Scientist: The target is the ribonuclease VapC from Pseudomonadota.

Target sequence: MFYLDTSFVTPLLLTEPSSTDVEAYLGQLPAGSLYISHWTALELASVVAREVRMKRLSVVHANTVLVEFDSLVTDSLNVLMPTIGDFGLAREYVEHFAAGLRGGDALHLAIAANHGARKILTLDAGFIAAGNQLKLPVTRGIKP

Starting binder: SEIEEAYRKMRRRMIERSDDNSMAILFLRLLRKTGSKEEIASFGYSDDDDDDELDAIVERMKAFLEENE

The two are predicted to dock like this:
């Protein structure tokens, strides 16, 4: 089970410097091994909405991105439902103040940890640093 | 629409044949490059195609992606 945060999914849908490396990394992983959560889906929609608001993405292109995300979910991703226990654990992670963890990132970590993820894939350096302090299997997976 | 349904059938069948995620990535790259499900469907998928015909379509798709990269 490989859990992907929003930063690791976004390069599949919007062209970024990391897109080629993320595609290659995920392409080699076994079918059925990729996991996100409904929190990931909400954050992705928020990222796309922000790109439209900042005029970096047209409404037409944004709708295409969201439709392709839905297809990717249907065909290739397992989607986890956040539970009350996940929110409780996420709160505990945030209360580990030295980690400097944001609530949204803590929720990703909690969902992944409660489902026994082998790796938690993220491109966010702060997320990785916080997960390492919490002894969680966070990794970038690809070269910076 | 009928074009979207044809596209979804093509993608699903090709993804389901794969033991990894490489085919799903191929379709994402195609959609990003073309912006058009119709253009992707035009690679000639048919429900009657056997595995060799599907592999040939996949190789044409890969060549198309590399052509302008």
């Amino acid at each position: 089970m490989f859990y992907l945060d929003t930063s690791f999914v976004t390069p599949l849908l919007l062209t970024e410097p990391s897109s080629t490396d993320v595609e290659a990394y995920l392409g080699q992983l076994p079918a059925g091994s990729l996991y996100i959560s409904h929190w990931t889906a909400l954050e992705l929609a928020s990222v796309v909405a922000r790109e439209v608001r900042m005029k970096r993405l047209s409404v037409v292109h944004a709708n295409t991105v969201l439709v392709e995300f839905d297809s990717l979910v249907t065909d290739s991703l397992n989607v986890l439902m956040p539970t009350i226990g996940d929110f409780g654990l996420a709160r505990e992670y945030v209360e580990h103040f030295a980690a400097g963890l944001r609530g949204g990132d803590a929720l990703h970590l909690a969902i992944a940890a409660n489902h026994g993820a082998r790796k938690i894939l993220t491109l966010d350096a702060g997320f990785i640093a916080a997960g390492n302090q919490l002894k969680l299997p966070v990794t970038r997976g690809i070269k910076p | 629409s009928e074009i979207e349904e044809a596209y979804r059938k093509m993608r699903r069948r090709m993804i389901e044949r794969s033991d990894d995620n490489s085919m799903a990535i191929l379709f994402l790259r195609l959609l990003r490059k073309t912006g058009s499900k119709e253009e992707i469907a035009s690679f000639g998928y048919s429900d009657d195609d056997d595995d060799d015909e599907l592999d040939a379509i996949v190789e044409r798709m890969k060549a198309f992606l590399e052509e302008n990269e």

Colleague: All structures and outcomes here are computed, with each effect judged by comparing predicted interfaces rather than by measurement.

Scientist: Is a binder with I25K, L28A, L31K and R32K worth pursuing?

Colleague: No, predicted binding is far worse, with no reliable placement. Originally, binder Ile25, Leu28 and Leu31 rest against target Glu23, Leu12/Leu72 and Glu68 respectively, while binder Arg32 bonds to target backbone and Glu23. Losing so much packing may be costly, but no single swap is isolated.

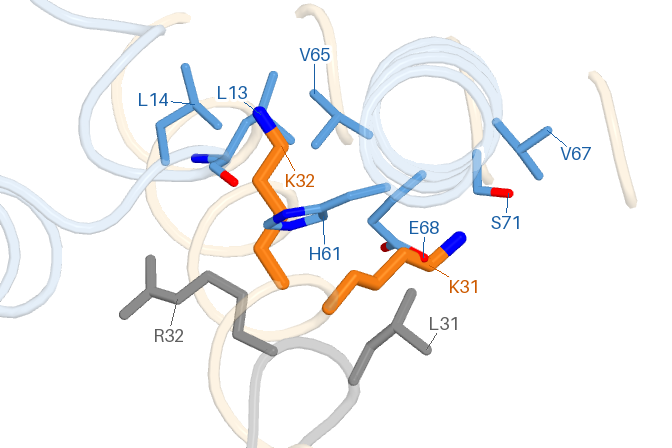
R32K and L31K overlaid on the earlier pose near target Leu13 and Glu68, with old side chains gray, new ones orange and target residues blue. Throughout, dashed lines are the polar contacts of just the one model drawn; the text follows the consensus of the predictions, so the two can differ.

Scientist: D19E, S22W, R32N and K37R would impair recognition. True?

Colleague: True, severely: the prediction settles on no clear complex. Asparagine lacks the reach and charge that binder Arg32 uses to pair with target Glu23, though the other swaps could contribute.

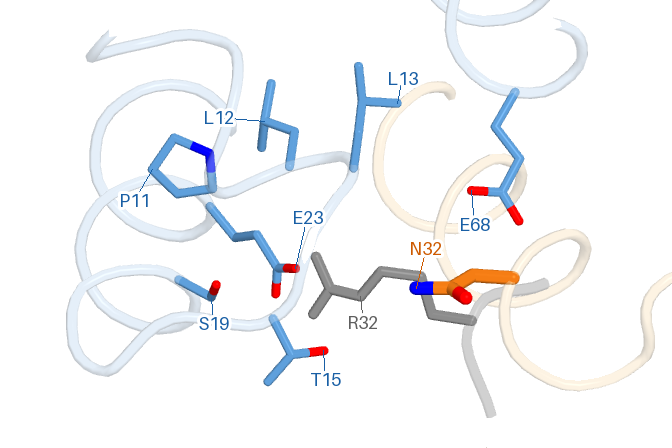
R32N with target Pro11, Leu12 and Glu23.

Scientist: How does D20A affect recognition?

Colleague: Predicted recognition suffers greatly, and the docking becomes uncertain. Binder Asp20 only grazes target Gly27 through Ala31, so contacts don't explain this. Perhaps a short polar side chain shapes the binder's loop.

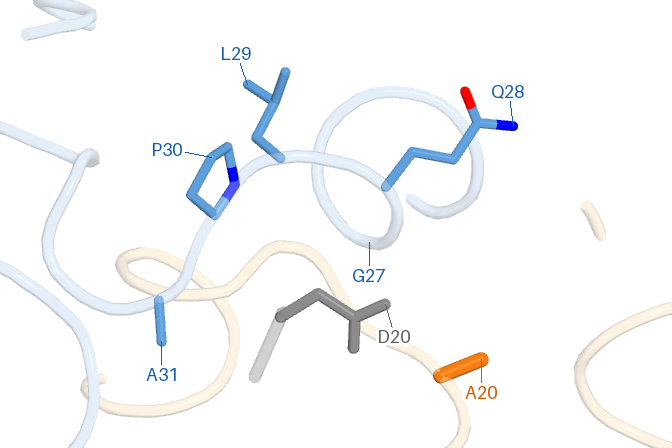
D20A overlaid on the earlier pose beside target Gly27 through Ala31.

Scientist: Is L28M worth pursuing?

Colleague: No, it is expected to bind far worse, without a dependable pose. Binder Leu28 sits against target Leu12 and Leu72. Methionine is also hydrophobic, so its longer shape may be the problem.

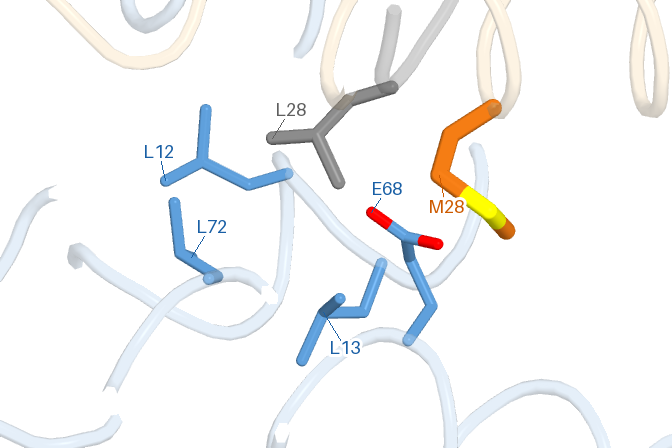
L28M overlaid on the earlier pose near target Leu12 and Leu72.

Scientist: R11S, I25A, L31M and K37L would weaken recognition. True?

Colleague: True, sharply, in the model, which cannot place the binder reliably. Serine cannot reproduce binder Arg11's salt bridge to target Asp75, and alanine offers target Glu23 less surface than isoleucine. Either could matter.

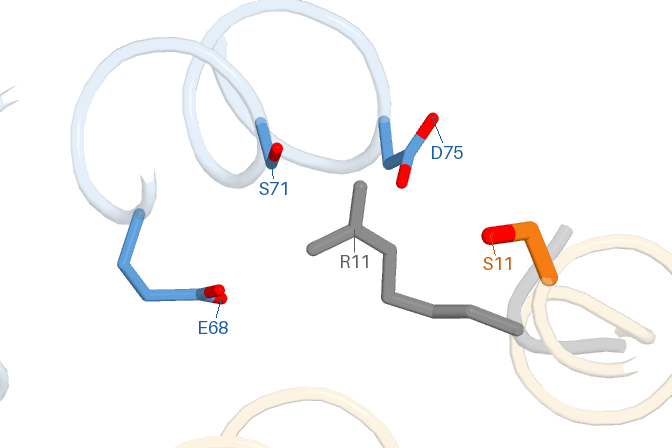
R11S overlaid on the earlier pose near target Asp75.

Scientist: Help me understand D19F, D20I, L28M and K37W.

Colleague: Predicted recognition falls steeply, leaving no trustworthy arrangement. L28M does that alone, so we learn little about the other swaps. The starting binder remains the running best.

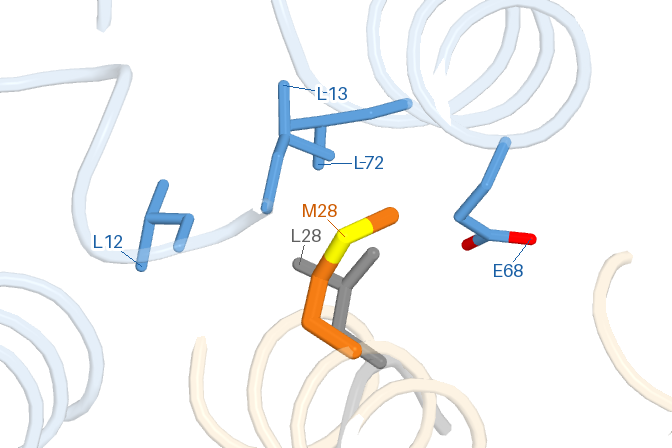
L28M with target Leu12, Glu68 and Leu72.

Scientist: Are D20N and S42K worth pursuing?

Colleague: Yes, predicted binding improves, and both enter the running best. Binder Asn20 now nestles against target Gly27 and Gln28, while binder Lys42 makes no lasting contact. Binder Arg32 trades its salt bridge to target Glu23 for hydrogen bonds to Thr15 and the Leu13 backbone, and binder Ala24 meets target Asp75. A neutral amide may suit the loop, though the swaps aren't tested separately.

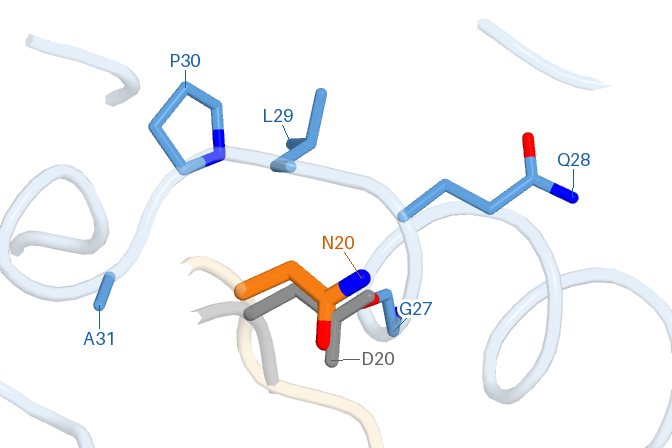
D20N with target Gly27 and Gln28.

Scientist: D19L with R32M would impair recognition. True?

Colleague: True, heavily, and the predicted pose becomes unreliable. Methionine cannot supply binder Arg32's hydrogen bonds to target Leu12, Leu13 and Thr15, or its salt bridge to Glu68. That seems likelier to hurt than changing binder Asp19, which bonds through its backbone.

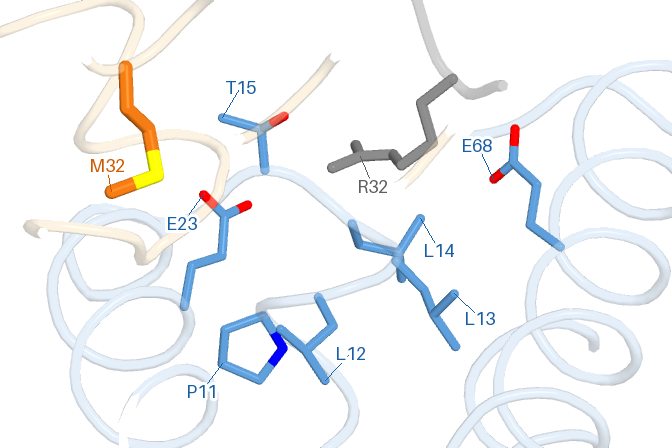
R32M overlaid on the earlier pose near target Leu12, Thr15 and Glu68.

Scientist: What do R11H and S22R do to recognition?

Colleague: It looks essentially the same in the prediction, so neither is kept. Binder His11 replaces the salt bridge to target Asp75 with a hydrogen bond. Binder Arg22 retains the backbone bond to target Gly27 and adds packing on Gly27 and Gln28. Binder Ile15 and Asn20 lose some contact, perhaps offsetting that gain.

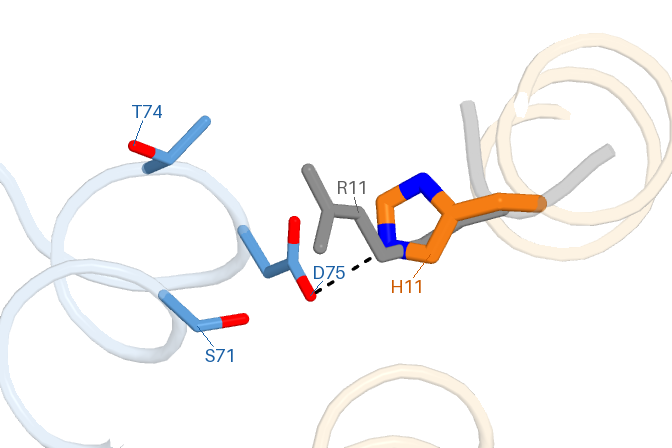
R11H with target Ser71 and Asp75.

Scientist: Is L28I with L31D worth pursuing?

Colleague: No, computed binding is far worse, with no convincing complex. Binder Leu31 lies against target Glu68, which would probably repel aspartate. Isoleucine's branching near the backbone may also fit poorly beside target Leu12 and Leu72.

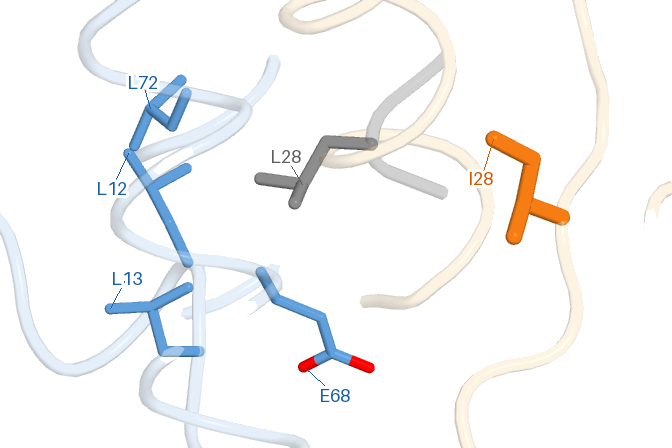
L28I overlaid on the earlier pose near target Leu12 and Leu72.

Scientist: I15E, N20D, L28A and K37P would impair recognition. True?

Colleague: True, predicted recognition declines, although a pose survives. Binder Glu15 hydrogen-bonds to target Ser76 where isoleucine packed on Asp75, and binder Arg11 loses its bridge to Asp75, perhaps because another acid sits nearby. Binder Asp20 loses packing on target Gly27, and binder Ala28 only brushes target Leu12. Binder Pro37 reaches target Val67, but that apparently doesn't compensate.

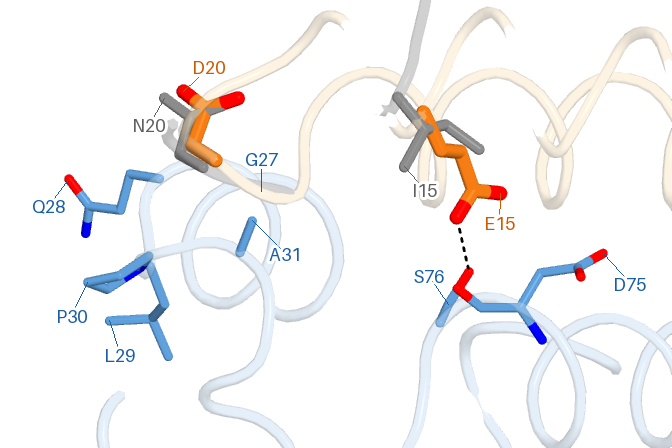
N20D and I15E with target Gly27, Gln28, Asp75 and Ser76.

Scientist: How about recognition with N21F and I25F?

Colleague: It suffers badly in the model, and the placement is uncertain. Binder Asn21 hydrogen-bonds to the backbone of target Leu26, Gly27, Leu29 and Pro30, and a phenyl ring cannot replace its amide's share of that network. A second ring might also crowd target Glu23 and Leu26, where binder Ile25 sits.

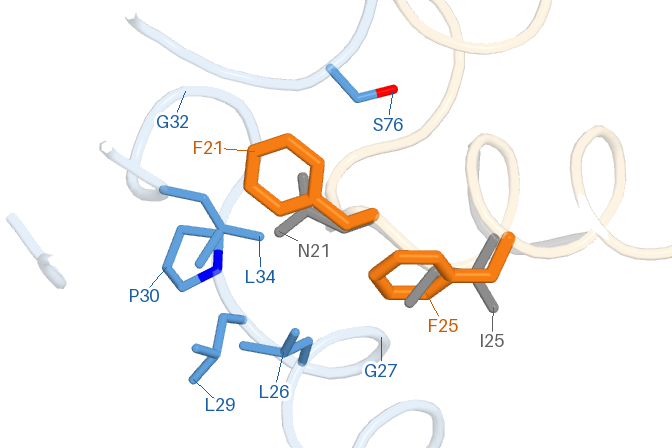
N21F and I25F with target Leu26, Leu29 and Pro30.

Scientist: Is the combination D19E, L28A, L31F and Y45F worth pursuing?

Colleague: Yes, it is predicted to bind better, and all four join the running best. Binder Phe31 covers target Thr64, Val67 and Glu68, where leucine reached only Glu68. Binder Ala28 gives up most of its packing, possibly making room for that ring. Binder Glu19 keeps the backbone bond to target Ala31, and binder Phe45 has no stable target contact. Binder Arg11 gains a salt bridge to target Glu68 and binder Ile25 reaches target Leu12, while binder Ala24 and Arg32 shed some contacts. The credit belongs to the group.

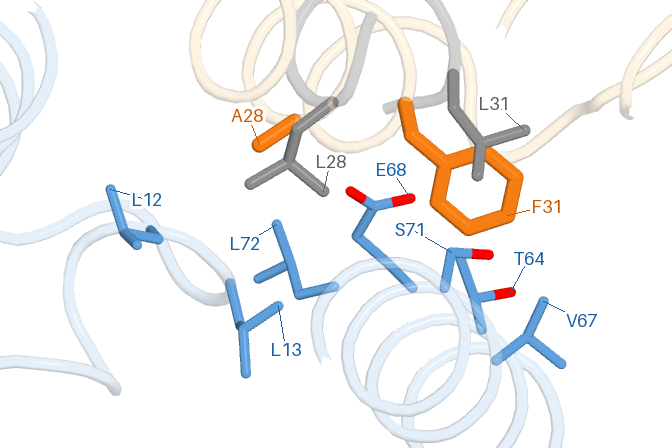
L28A and L31F with target Leu12, Thr64, Val67 and Glu68.

Scientist: N20Q with N21D would impair recognition. True?

Colleague: True, drastically: no credible pose is predicted. Aspartate resembles binder Asn21 in shape, but its side chain cannot donate hydrogen bonds to the target's backbone carbonyls. The longer binder Gln20 could also disturb the loop.

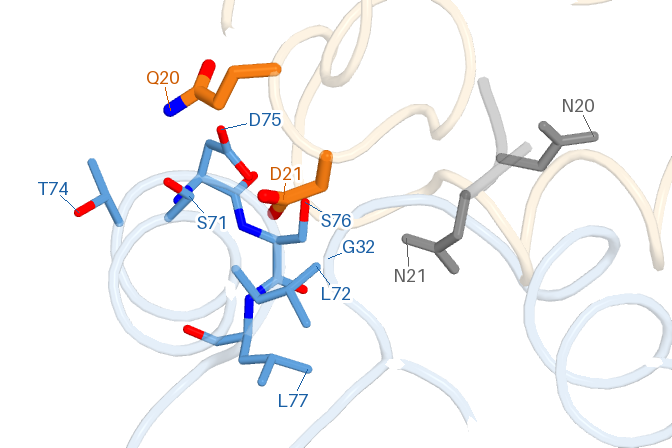
N21D and N20Q overlaid on the earlier pose near target Gly32, Asp75 and Ser76.

Scientist: What should I expect from A28E and K37S?

Colleague: Much poorer predicted recognition, without a well-defined complex. Binder Lys37 only skims target Val67, so suspicion falls on binder Glu28, which would put a negative charge between the target's oily Leu12 and acidic Glu68.

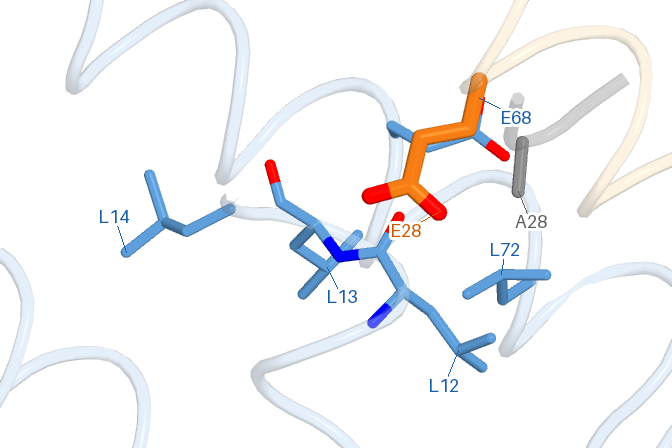
A28E overlaid on the earlier pose near target Leu12 and Glu68.

Scientist: Is E19N worth pursuing?

Colleague: Not for binding, which is predicted to stay about the same, so binder Glu19 remains. Both residues bond to target Ala31 through the backbone, which probably explains the tolerance.

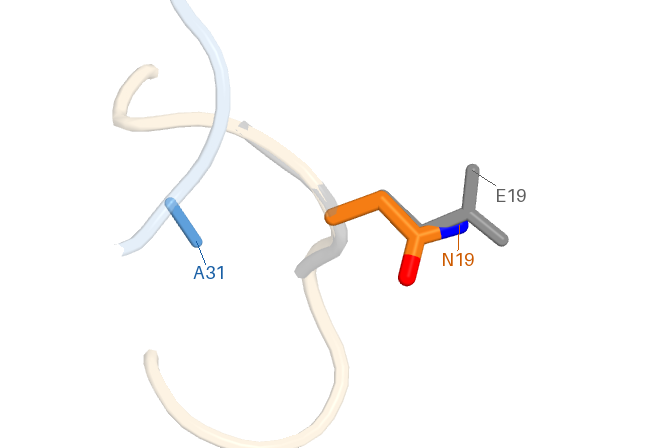
E19N with target Ala31.

Scientist: K33L would impair recognition. True?

Colleague: Not true; predicted recognition improves, and the swap enters the running best. Neither lysine nor leucine here holds a target contact. Binder Arg12 gains a salt bridge to target Asp75, while binder Arg11 and Ile15 stop packing against it. The effect is presumably indirect, and the contacts don't reveal how it arises.

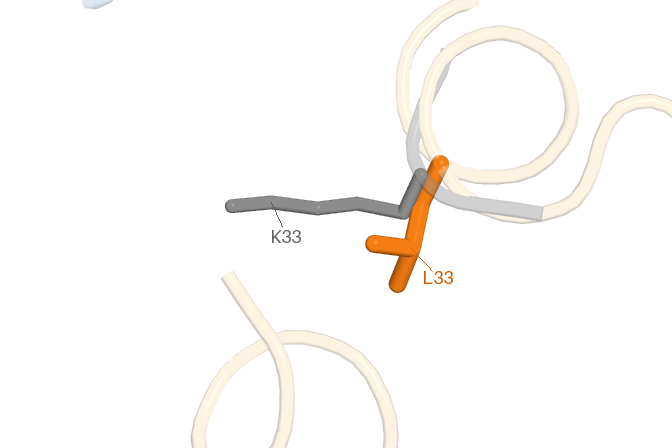
K33L, with no target residue close enough to be drawn.

Scientist: Which design is best overall?

Colleague: The one from that step, carrying D19E, D20N, L28A, L31F, K33L, S42K and Y45F. Its interface is confidently modelled, and its predicted binding is far better than the starting binder's.

Best sequence: SEIEEAYRKMRRRMIERSENNSMAILFARLFRLTGSKEEIAKFGFSDDDDDDELDAIVERMKAFLEENE

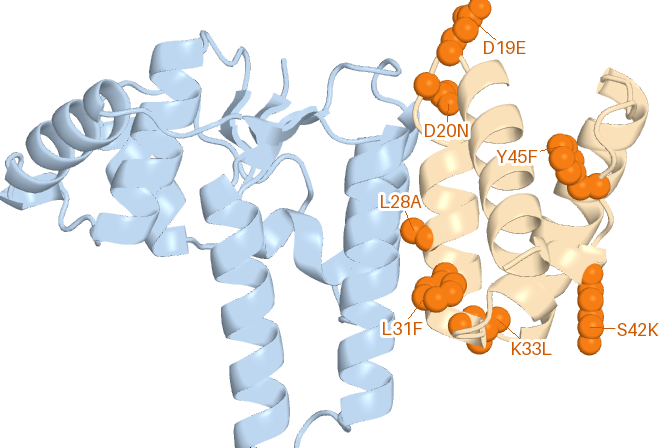
The whole final complex, with the target pale blue, the binder pale orange and the changed side chains as orange spheres.

Scientist: So what does this target want from a binder?

Colleague: The predictions favor a loop that hydrogen-bonds to the target's backbone between Leu26 and Ala31, centred on binder Asn21 with Asn20 beside it. Binder positions 19 and 22 bond through their backbones and tolerate some variation.

They also favor basic side chains facing the target's acids: binder Arg11 and Arg12 at Asp75, with Arg11 also reaching Glu68, and binder Arg29 and Arg32 at Glu23. Binder Arg32 additionally grips the backbone of target Pro11 and Leu12. For packing, they favor binder Ile25 against target Leu12 and Glu23, and a small Ala28 paired with an aromatic Phe31 over target Thr64, Val67 and Glu68. Leucine is preferred to lysine at binder position 33.

The clearest things to avoid are alanine at binder position 20 and methionine at 28. On evidence from combined swaps only, the predictions also disfavor acids at 15, 28 or 31, and replacing Asn21 or Arg32.